Interviewer: An arginine on one strand of our target, an ACT domain-containing protein from Alphaproteobacteria, lies against CDR-H2 of an antibody Fv.

The target sequence is MTWPANDSGATRNWLFLVEMEDGADALLRALGPFPAQGARVARMAMEVSGDIARLEVEANGLDEERAAYLRTRLQQLASVRSVAAGWR

The starting Fv is VH: QVQLVQSGAEVKKPGASVKVSCKASGYTFTDHDLNWMRQAPGQGLEWMGWIKPNSGLKTYADKFQGRVTFTLDTSISTAYMELSRLRSDDTAVYYCAREGFGLLDDLLAFDIWGQGTLVTVSS VL: DVVMTQSPLSLPVTLGQPASISCRSSQSVLEFSGNSFLHWYLQKPGQSPQLLIYLASNRASGVPDRFSGSGSGTDFTLKISRVEAEDVGVYYCMQYDSGRSTFGQGTKLEIK

Co-folded model of the target and the binder:
């Protein structure tokens, strides 16, 4: 885990792992919060396994405070089972 | 102080149901997902499933699908696990545990566990 | 289904000596941002389990630095550099993937 120890103001290249119910509109709902927080999506990939969709998003332009808020927003979506967020 | 306090021991007959409560204190109940485990006497830990308190979304382990139900009363920061059609091999200590919260700090690890609830199923 | 296999299942150790516990997964453990979703718990006699190591190598709060975790992929190791009496108990590894968690069968550490 490479969480910052004390510098929350620097922007980073953030990775999000979103696990959600596999539904017709689940992907669109999961992506919506990213532009609202000023995140620039550089890469994304999605896999479906059984009834779970796993979405990985690499996003730029977020400091730790905005990344934490984005994680919370994603975790609050009704179809989302879990959200992990980290940076490199 | 962060803690999970579970209901007391239960003695049940085969075919009955049991409902174990898990009351959270010292943290925001809806910020942390909860997992249920059990441990038969002399045996290892067995994962039963999880519930998300902010939405009610849940997953049950396949072994318990159809017999277990997770519910919540967020007004009193309490989660419940109900297991129906009890058998003697359901005799175990049942645990609730919360997941860590934060970006990726101890996420999906269980950082706080309840004290356990012994459920004895005997004829 | 993921199967987590611990070895040894019983580990008698002389006080003050090192100990090593292996955890092997039937498939590669989920990894995200360089971190494996593999955790270790200690259950001391008569107690609830407690988190020991999270994400393969990070010590939980209050865990002494004589405990360390390592590994990736399918093979993970918990090491105790010098066993103390308070380390007695059953050690469990656990993995998470796709909404499901799986425990290893446990390793009982005893002082001989």
């Amino acid at each position: 885990m490479t969480w910052p120890a004390n510098d929350s103001g620097a922007t980073r290249n953030w990775l999000f792992l979103v696990e959600m119910e596999d539904g017709a509109d689940a992907l669109l709902r999961a992506l919506g919060p990213f532009p609202a927080q000023g995140a620039r999506v550089a890469r994304m990939a999605m896999e479906v396994s059984g009834d779970i969709a796993r979405l990985e998003v690499e996003a730029n332009g977020l400091d730790e405070e905005r990344a934490a808020y984005l994680r919370t927003r994603l975790q609050q979506l009704a179809s989302v089972r879990s959200v992990a967020a980290g940076w490199r | 102080q962060v803690q999970l306090v579970q209901s007391g021991a239960e003695v049940k007959k085969p075919g009955a149901s049991v409902k174990v409560s898990c009351k959270a204190s010292g943290y925001t109940f809806t910020d942390h997902d909860l997992n249920w485990m059990r441990q038969a006497p002399g045996q290892g830990l067995e994962w039963m499933g999880w519930i998300k308190p902010n939405s009610g979304l849940k997953t049950y382990a396949d072994k318990f699908q159809g017999r277990v139900t997770f519910t919540l009363d967020t007004s009193i920061s309490t989660a419940y696990m109900e297991l129906s059609r009890l058998r003697s091999d359901d005799t175990a200590v049942y645990y609730c545990a919360r997941e860590g919260f934060g970006l990726l700090d101890d996420l999906l690890a269980f950082d706080i566990w309840g004290q356990g609830t012994l459920v004895t199923v005997s004829s | 289904d993921v199967v987590m296999t611990q070895s040894p299942l019983s580990l008698p150790v002389t006080l003050g000596q090192p100990a090593s516990i292996s955890c092997r997964s039937s498939q590669s453990v989920l990894e995200f941002s360089g971190n494996s979703f593999l955790h270790w718990y200690l259950q001391k006699p008569g107690q609830s389990p407690q988190l020991l190591i999270y994400l393969a190598s990070n010590r939980a709060s209050g865990v002494p630095d004589r405990f360390s975790g390592s590994g990736s992929g399918t093979d993970f190791t918990l090491k105790i550099s010098r066993v103390e009496a308070e380390d007695v108990g059953v050690y469990y590894c656990m993995q998470y993937d796709s909404g499901r968690s799986t425990f290893g069968q446990g390793t009982k550490l005893e002082i001989k």

How should we read the mutants?

Designer: Structures and binding effects alike are computed, not measured, and may be mistaken. Each mutant is compared with the parent sequence, the best design so far. Numbering runs sequentially along each chain.

Interviewer: What comes of VH leucine 103 to tyrosine with VL phenylalanine 32 to aspartate?

Designer: The pair is predicted to be damaging. VH Leu103 rests against target Trp14 and a helix, while VL Phe32 covers target Leu15, Phe16, Leu17, Ala84 and Ala85. Charge probably suits that nonpolar patch poorly, but the mutant cannot be placed reliably and neither replacement is isolated.

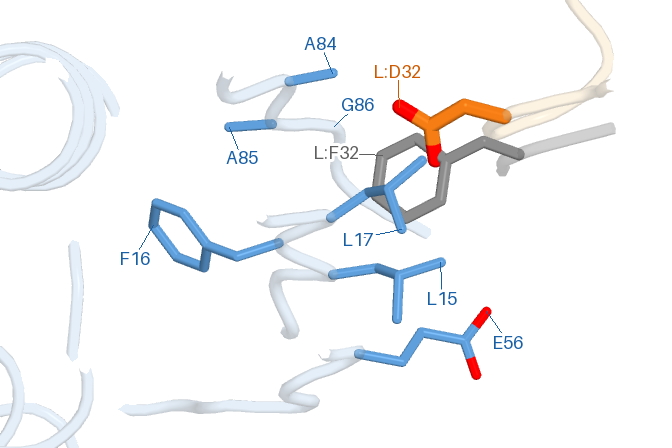
VL phenylalanine 32 to aspartate, old side chain gray and new orange, with target Leu15, Leu17 and Ala84 in blue. These views use one predicted model apiece and draw its polar contacts as dashes; the text follows the consensus of the predictions, so the two can differ.

Interviewer: And VH leucine 57 to isoleucine with VL aspartate 97 to glutamate?

Designer: The modelled interaction gets weaker. VH Leu57 lies against target Glu21, Ser79 and Arg81, and VL Asp97 forms a salt bridge with target Arg54. Both replacements alter shape while keeping the chemistry, but their contacts are uncertain.

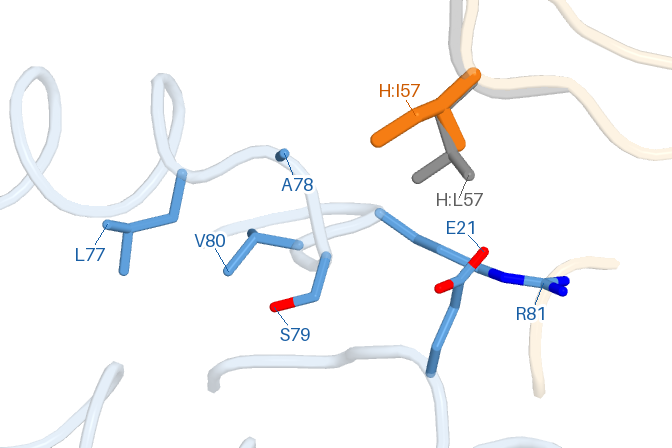
VH leucine 57 to isoleucine, overlaid on the parent pose near target Glu21, Ser79 and Arg81.

Interviewer: What about VL phenylalanine 32 to tyrosine with VL asparagine 35 to leucine?

Designer: Together they are predicted to be damaging, with no dependable structure. Tyrosine could bring a hydroxyl onto the nonpolar patch. VL Asn35 only grazes target Met1, though its replacement may contribute.

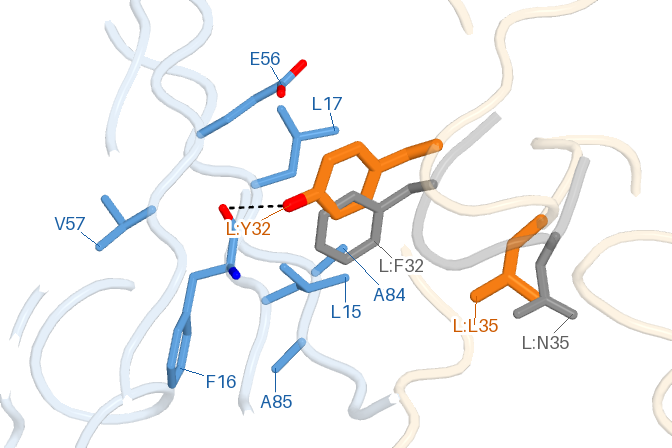
VL phenylalanine 32 to tyrosine and asparagine 35 to leucine, near target Leu15, Phe16 and Leu17.

Interviewer: And VL phenylalanine 32 to valine alone?

Designer: That weakens the modelled interaction. Its placement is unresolved, but valine is probably too small to cover the target strands as the ring does.

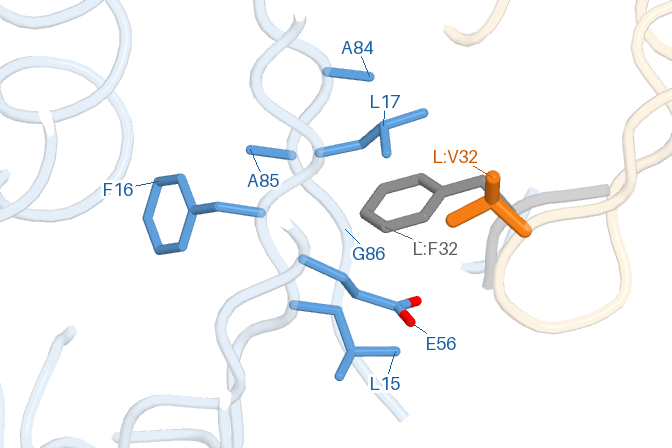
VL phenylalanine 32 to valine, overlaid on the parent pose beside target Leu15, Leu17 and Ala85.

Interviewer: How does VH leucine 104 to proline fare?

Designer: It is predicted to be tolerated, without gain, so the parent sequence stays. Contact with target Ala85 gives way to a faint touch on target Trp87. VH Leu103 also loses target Glu64, and VH Leu107 loses target Ala84, apparently at little cost.

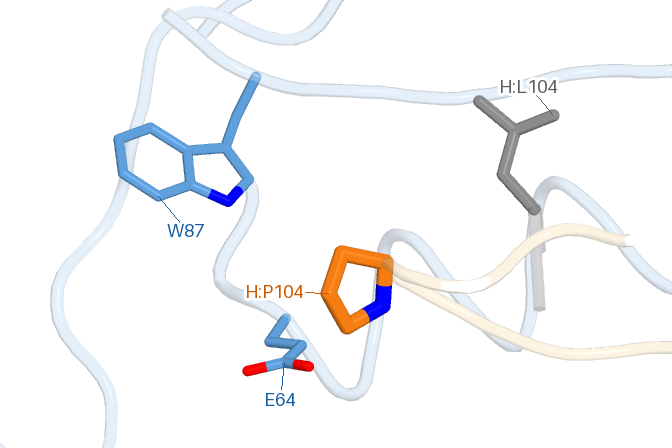
VH leucine 104 to proline near target Glu64 and Trp87, with the parent overlaid on the new pose.

Interviewer: And VH leucine 57 to aspartate?

Designer: The modelled interaction gets weaker. A negative charge replaces a nonpolar contact beside target Glu21, so repulsion is plausible, although no reliable pose confirms it.

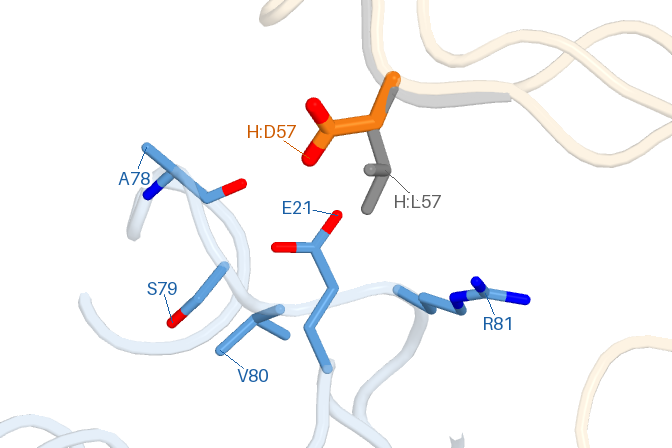
VH leucine 57 to aspartate, overlaid on the parent pose near target Glu21 and Arg81.

Interviewer: What of VH leucine 104 to alanine?

Designer: Predicted binding is about unchanged, and the replacement is not kept. Alanine scarcely reaches target Ala85, suggesting that leucine's fuller contact adds little in this arrangement.

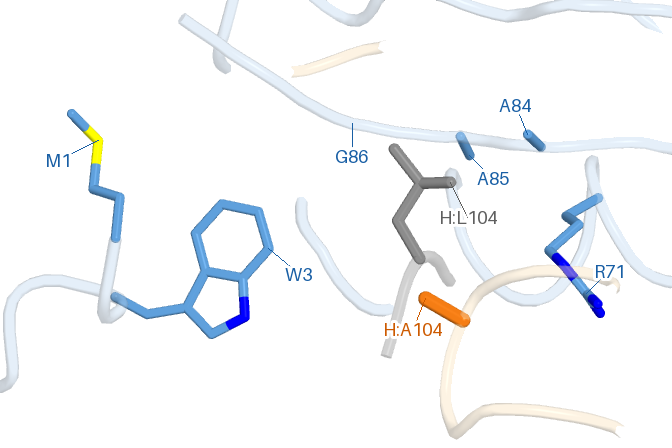
VH leucine 104 to alanine, with target Ala84, Ala85 and Gly86.

Interviewer: What does VL aspartate 97 to glutamate do by itself?

Designer: It is predicted to be damaging, so it could account for the earlier pair's result. Aspartate pairs with target Arg54 close to the negative target Glu19. A longer side chain may upset that balance, though the new geometry is uncertain.

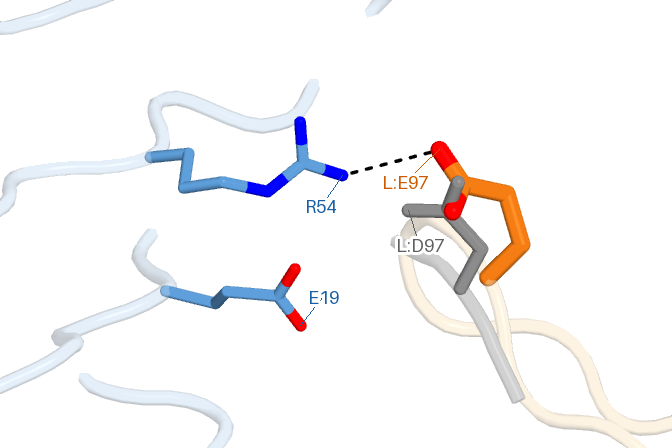
VL aspartate 97 to glutamate, beside target Glu19 and Arg54.

Interviewer: And next door, VL serine 98 to glutamate?

Designer: Here too the modelled interaction weakens. Serine hydrogen-bonds to target Arg54 and, through its backbone, to target Glu19. The mutant has no trustworthy pose, but another acid may crowd negative charge into this corner.

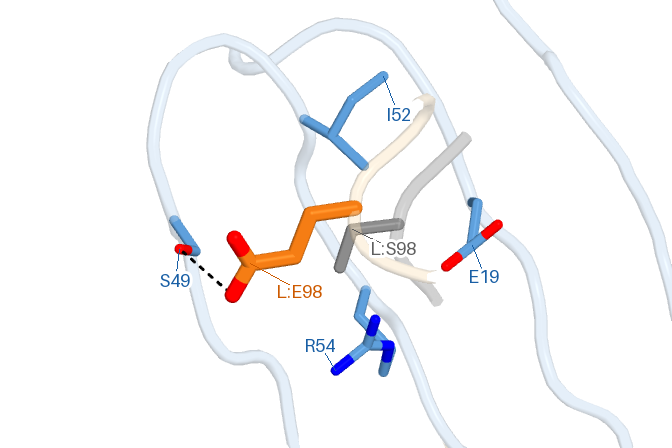
VL serine 98 to glutamate, with target Glu19, Ile52 and Arg54.

Interviewer: How about VH leucine 103 to valine with VL phenylalanine 32 to isoleucine?

Designer: The combination is predicted to be damaging. Both stay hydrophobic, yet side chains branched near the backbone may fit the target's helix and strand surfaces less well. The new contacts are unclear, and either replacement could be responsible.

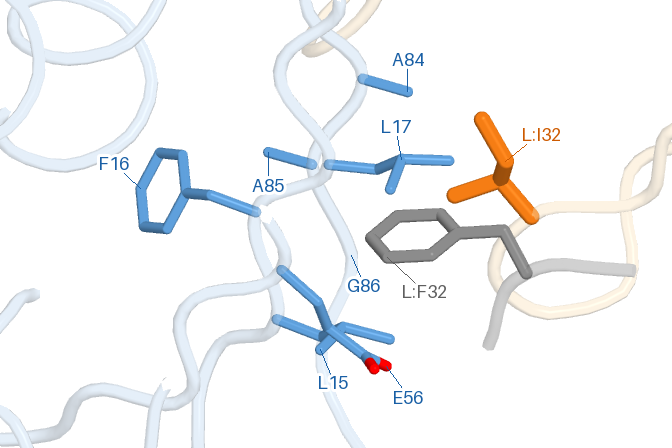
VL phenylalanine 32 to isoleucine, near target Leu15, Phe16 and Leu17.

Interviewer: And VH leucine 107 to isoleucine with VL asparagine 58 to histidine?

Designer: They are predicted to be tolerated, leaving the parent sequence in place. VH position 107 leaves target Ala84, and VL position 58 has no lasting contact either way. VH Asp106 gains target Arg71, Ser82 and Val83, perhaps offsetting VH Gly102 losing its bond to Arg71 and VH Leu103 losing target Trp14 and Glu64.

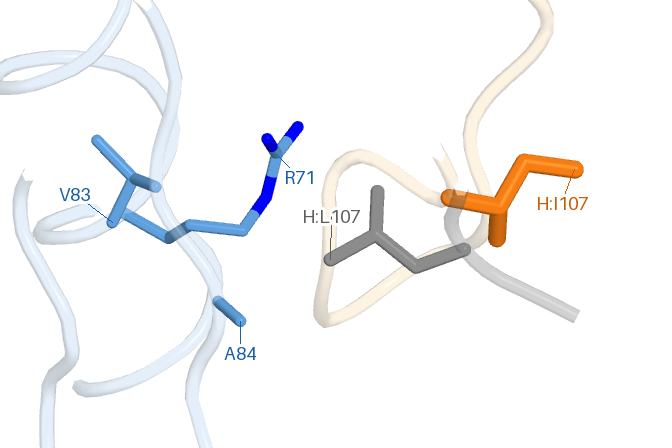
VH leucine 107 to isoleucine, with target Arg71, Val83 and Ala84.

Interviewer: What happens with VH leucine 103 to proline?

Designer: The modelled interaction gets stronger, and this becomes the parent sequence. The loop's contacts shift by one residue. VH Pro103 takes over the backbone hydrogen bond to target Arg71 from VH Gly102, while VH Leu104 inherits target Trp14, Ala68 and the backbone pairing with Ala85. Proline's restricted backbone may favor this arrangement.

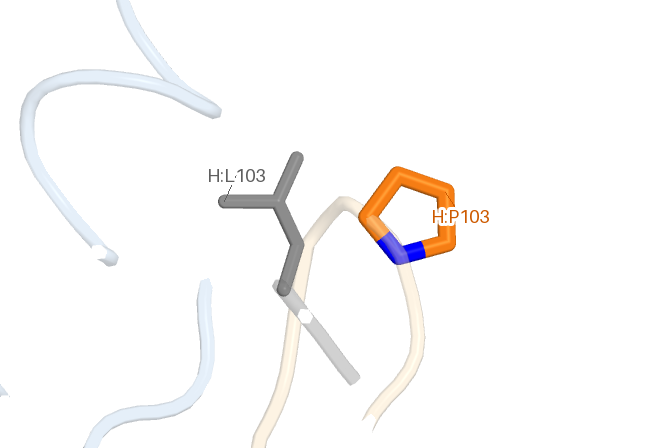
VH leucine 103 to proline, with the earlier binder overlaid on the new pose.

Interviewer: And VH asparagine 54 to phenylalanine with VH leucine 57 to tyrosine?

Designer: That mutant is predicted to be severely damaging. VH Asn54 hydrogen-bonds to the backbone of target Gln76, which a phenylalanine side chain cannot do. Tyrosine may also crowd target Glu21 and Ser79, where leucine fits. No reliable structure separates these possibilities.

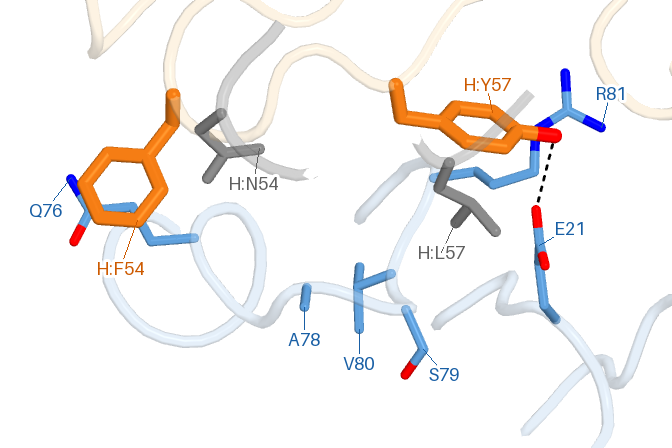
VH asparagine 54 to phenylalanine and leucine 57 to tyrosine, near target Glu21, Gln76 and Ser79.

Interviewer: How does VL serine 33 to leucine fare?

Designer: It is predicted to be advantageous and is carried forward. Serine only brushes target Gly86 and Trp87, whereas leucine settles against target Leu15 and Gly86, probably extending the nonpolar cover beside VL Phe32. VH Lys52 also trades a hydrogen bond from the backbone of target Gln75 to that of Arg81.

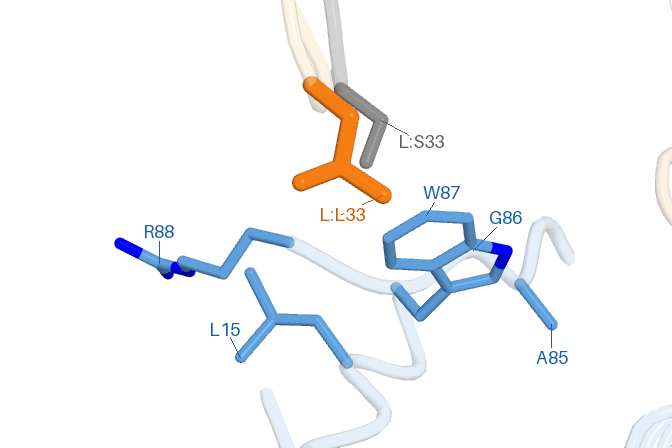
VL serine 33 to leucine, with target Leu15, Gly86 and Trp87.

Interviewer: What about VH glycine 102 to glutamate?

Designer: The modelled interaction gets weaker. Glycine lightly touches target Arg71, but glutamate finds no steady partner despite the opposite charge. The backbone bond to Arg71 moves from VH Pro103 to VH Leu104, and VH Lys52 and Ser55 lose bonds to the target backbone, suggesting a disturbed fit.

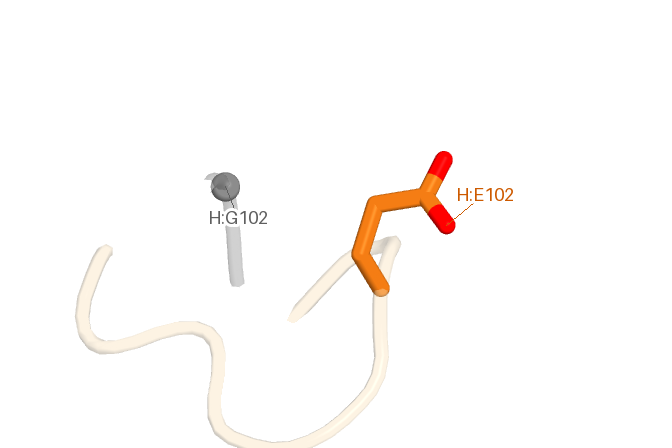
VH glycine 102 to glutamate, with the earlier binder overlaid on the new pose.

Interviewer: And VH aspartate 105 to isoleucine with VL phenylalanine 37 to tyrosine?

Designer: The pair is predicted to be advantageous, and both are kept. VH Ile105 meets target Ala84 as aspartate does, perhaps suiting its methyl group better, and VL Tyr37 newly grazes it. VH Phe101 and Gly102 gain contacts with target Arg71, while VH Lys52 returns to target Gln75. Neither replacement can take sole credit.

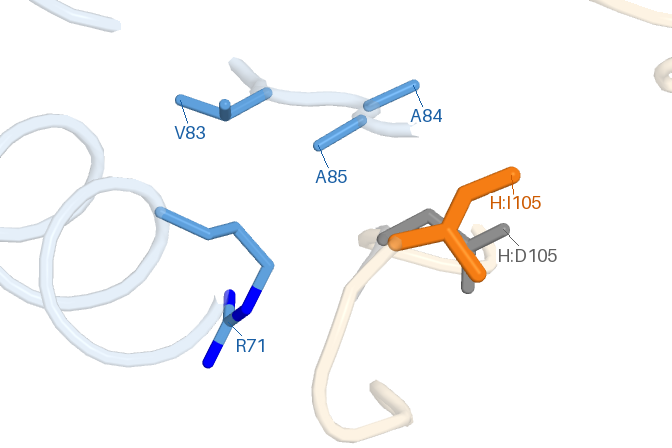
VH aspartate 105 to isoleucine, beside target Arg71, Val83 and Ala84.

Interviewer: Which design ranks highest overall?

Designer: The one carrying VH Pro103 and Ile105 with VL Leu33 and Tyr37, predicted to be far better than the start. Its sequence is VH: QVQLVQSGAEVKKPGASVKVSCKASGYTFTDHDLNWMRQAPGQGLEWMGWIKPNSGLKTYADKFQGRVTFTLDTSISTAYMELSRLRSDDTAVYYCAREGFGPLIDLLAFDIWGQGTLVTVSS VL: DVVMTQSPLSLPVTLGQPASISCRSSQSVLEFLGNSYLHWYLQKPGQSPQLLIYLASNRASGVPDRFSGSGSGTDFTLKISRVEAEDVGVYYCMQYDSGRSTFGQGTKLEIK

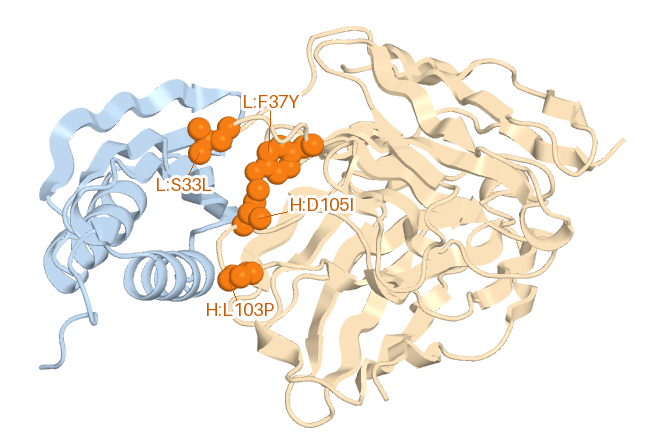
The final complex, target pale blue and binder pale orange, with side chains that differ from the start as orange spheres.

Interviewer: So what does this target want from a binder?

Designer: The predictions favor nonpolar cover around target Leu15, Leu17 and Ala84, from VL Phe32, VL Leu33 and possibly VH Ile105. They favor VH Pro103, with VH Leu104 against target Trp14 and paired to the backbone of Ala85.

Around that core, the model matches acids to target arginines: VH Asp33 and Glu99 to Arg81, VH Asp106 to Arg71, and VL Asp97 to Arg54. Small polar residues, VH Asn54, VH Ser55 and VL Ser98, supply hydrogen bonds.

The predictions disfavor shrinking VL Phe32, lengthening VL Asp97, or placing aromatic rings at both VH positions 54 and 57. A nearby arginine does not justify another acid, since adding one at VH 57, VH 102 or VL 98 weakens the modelled interaction.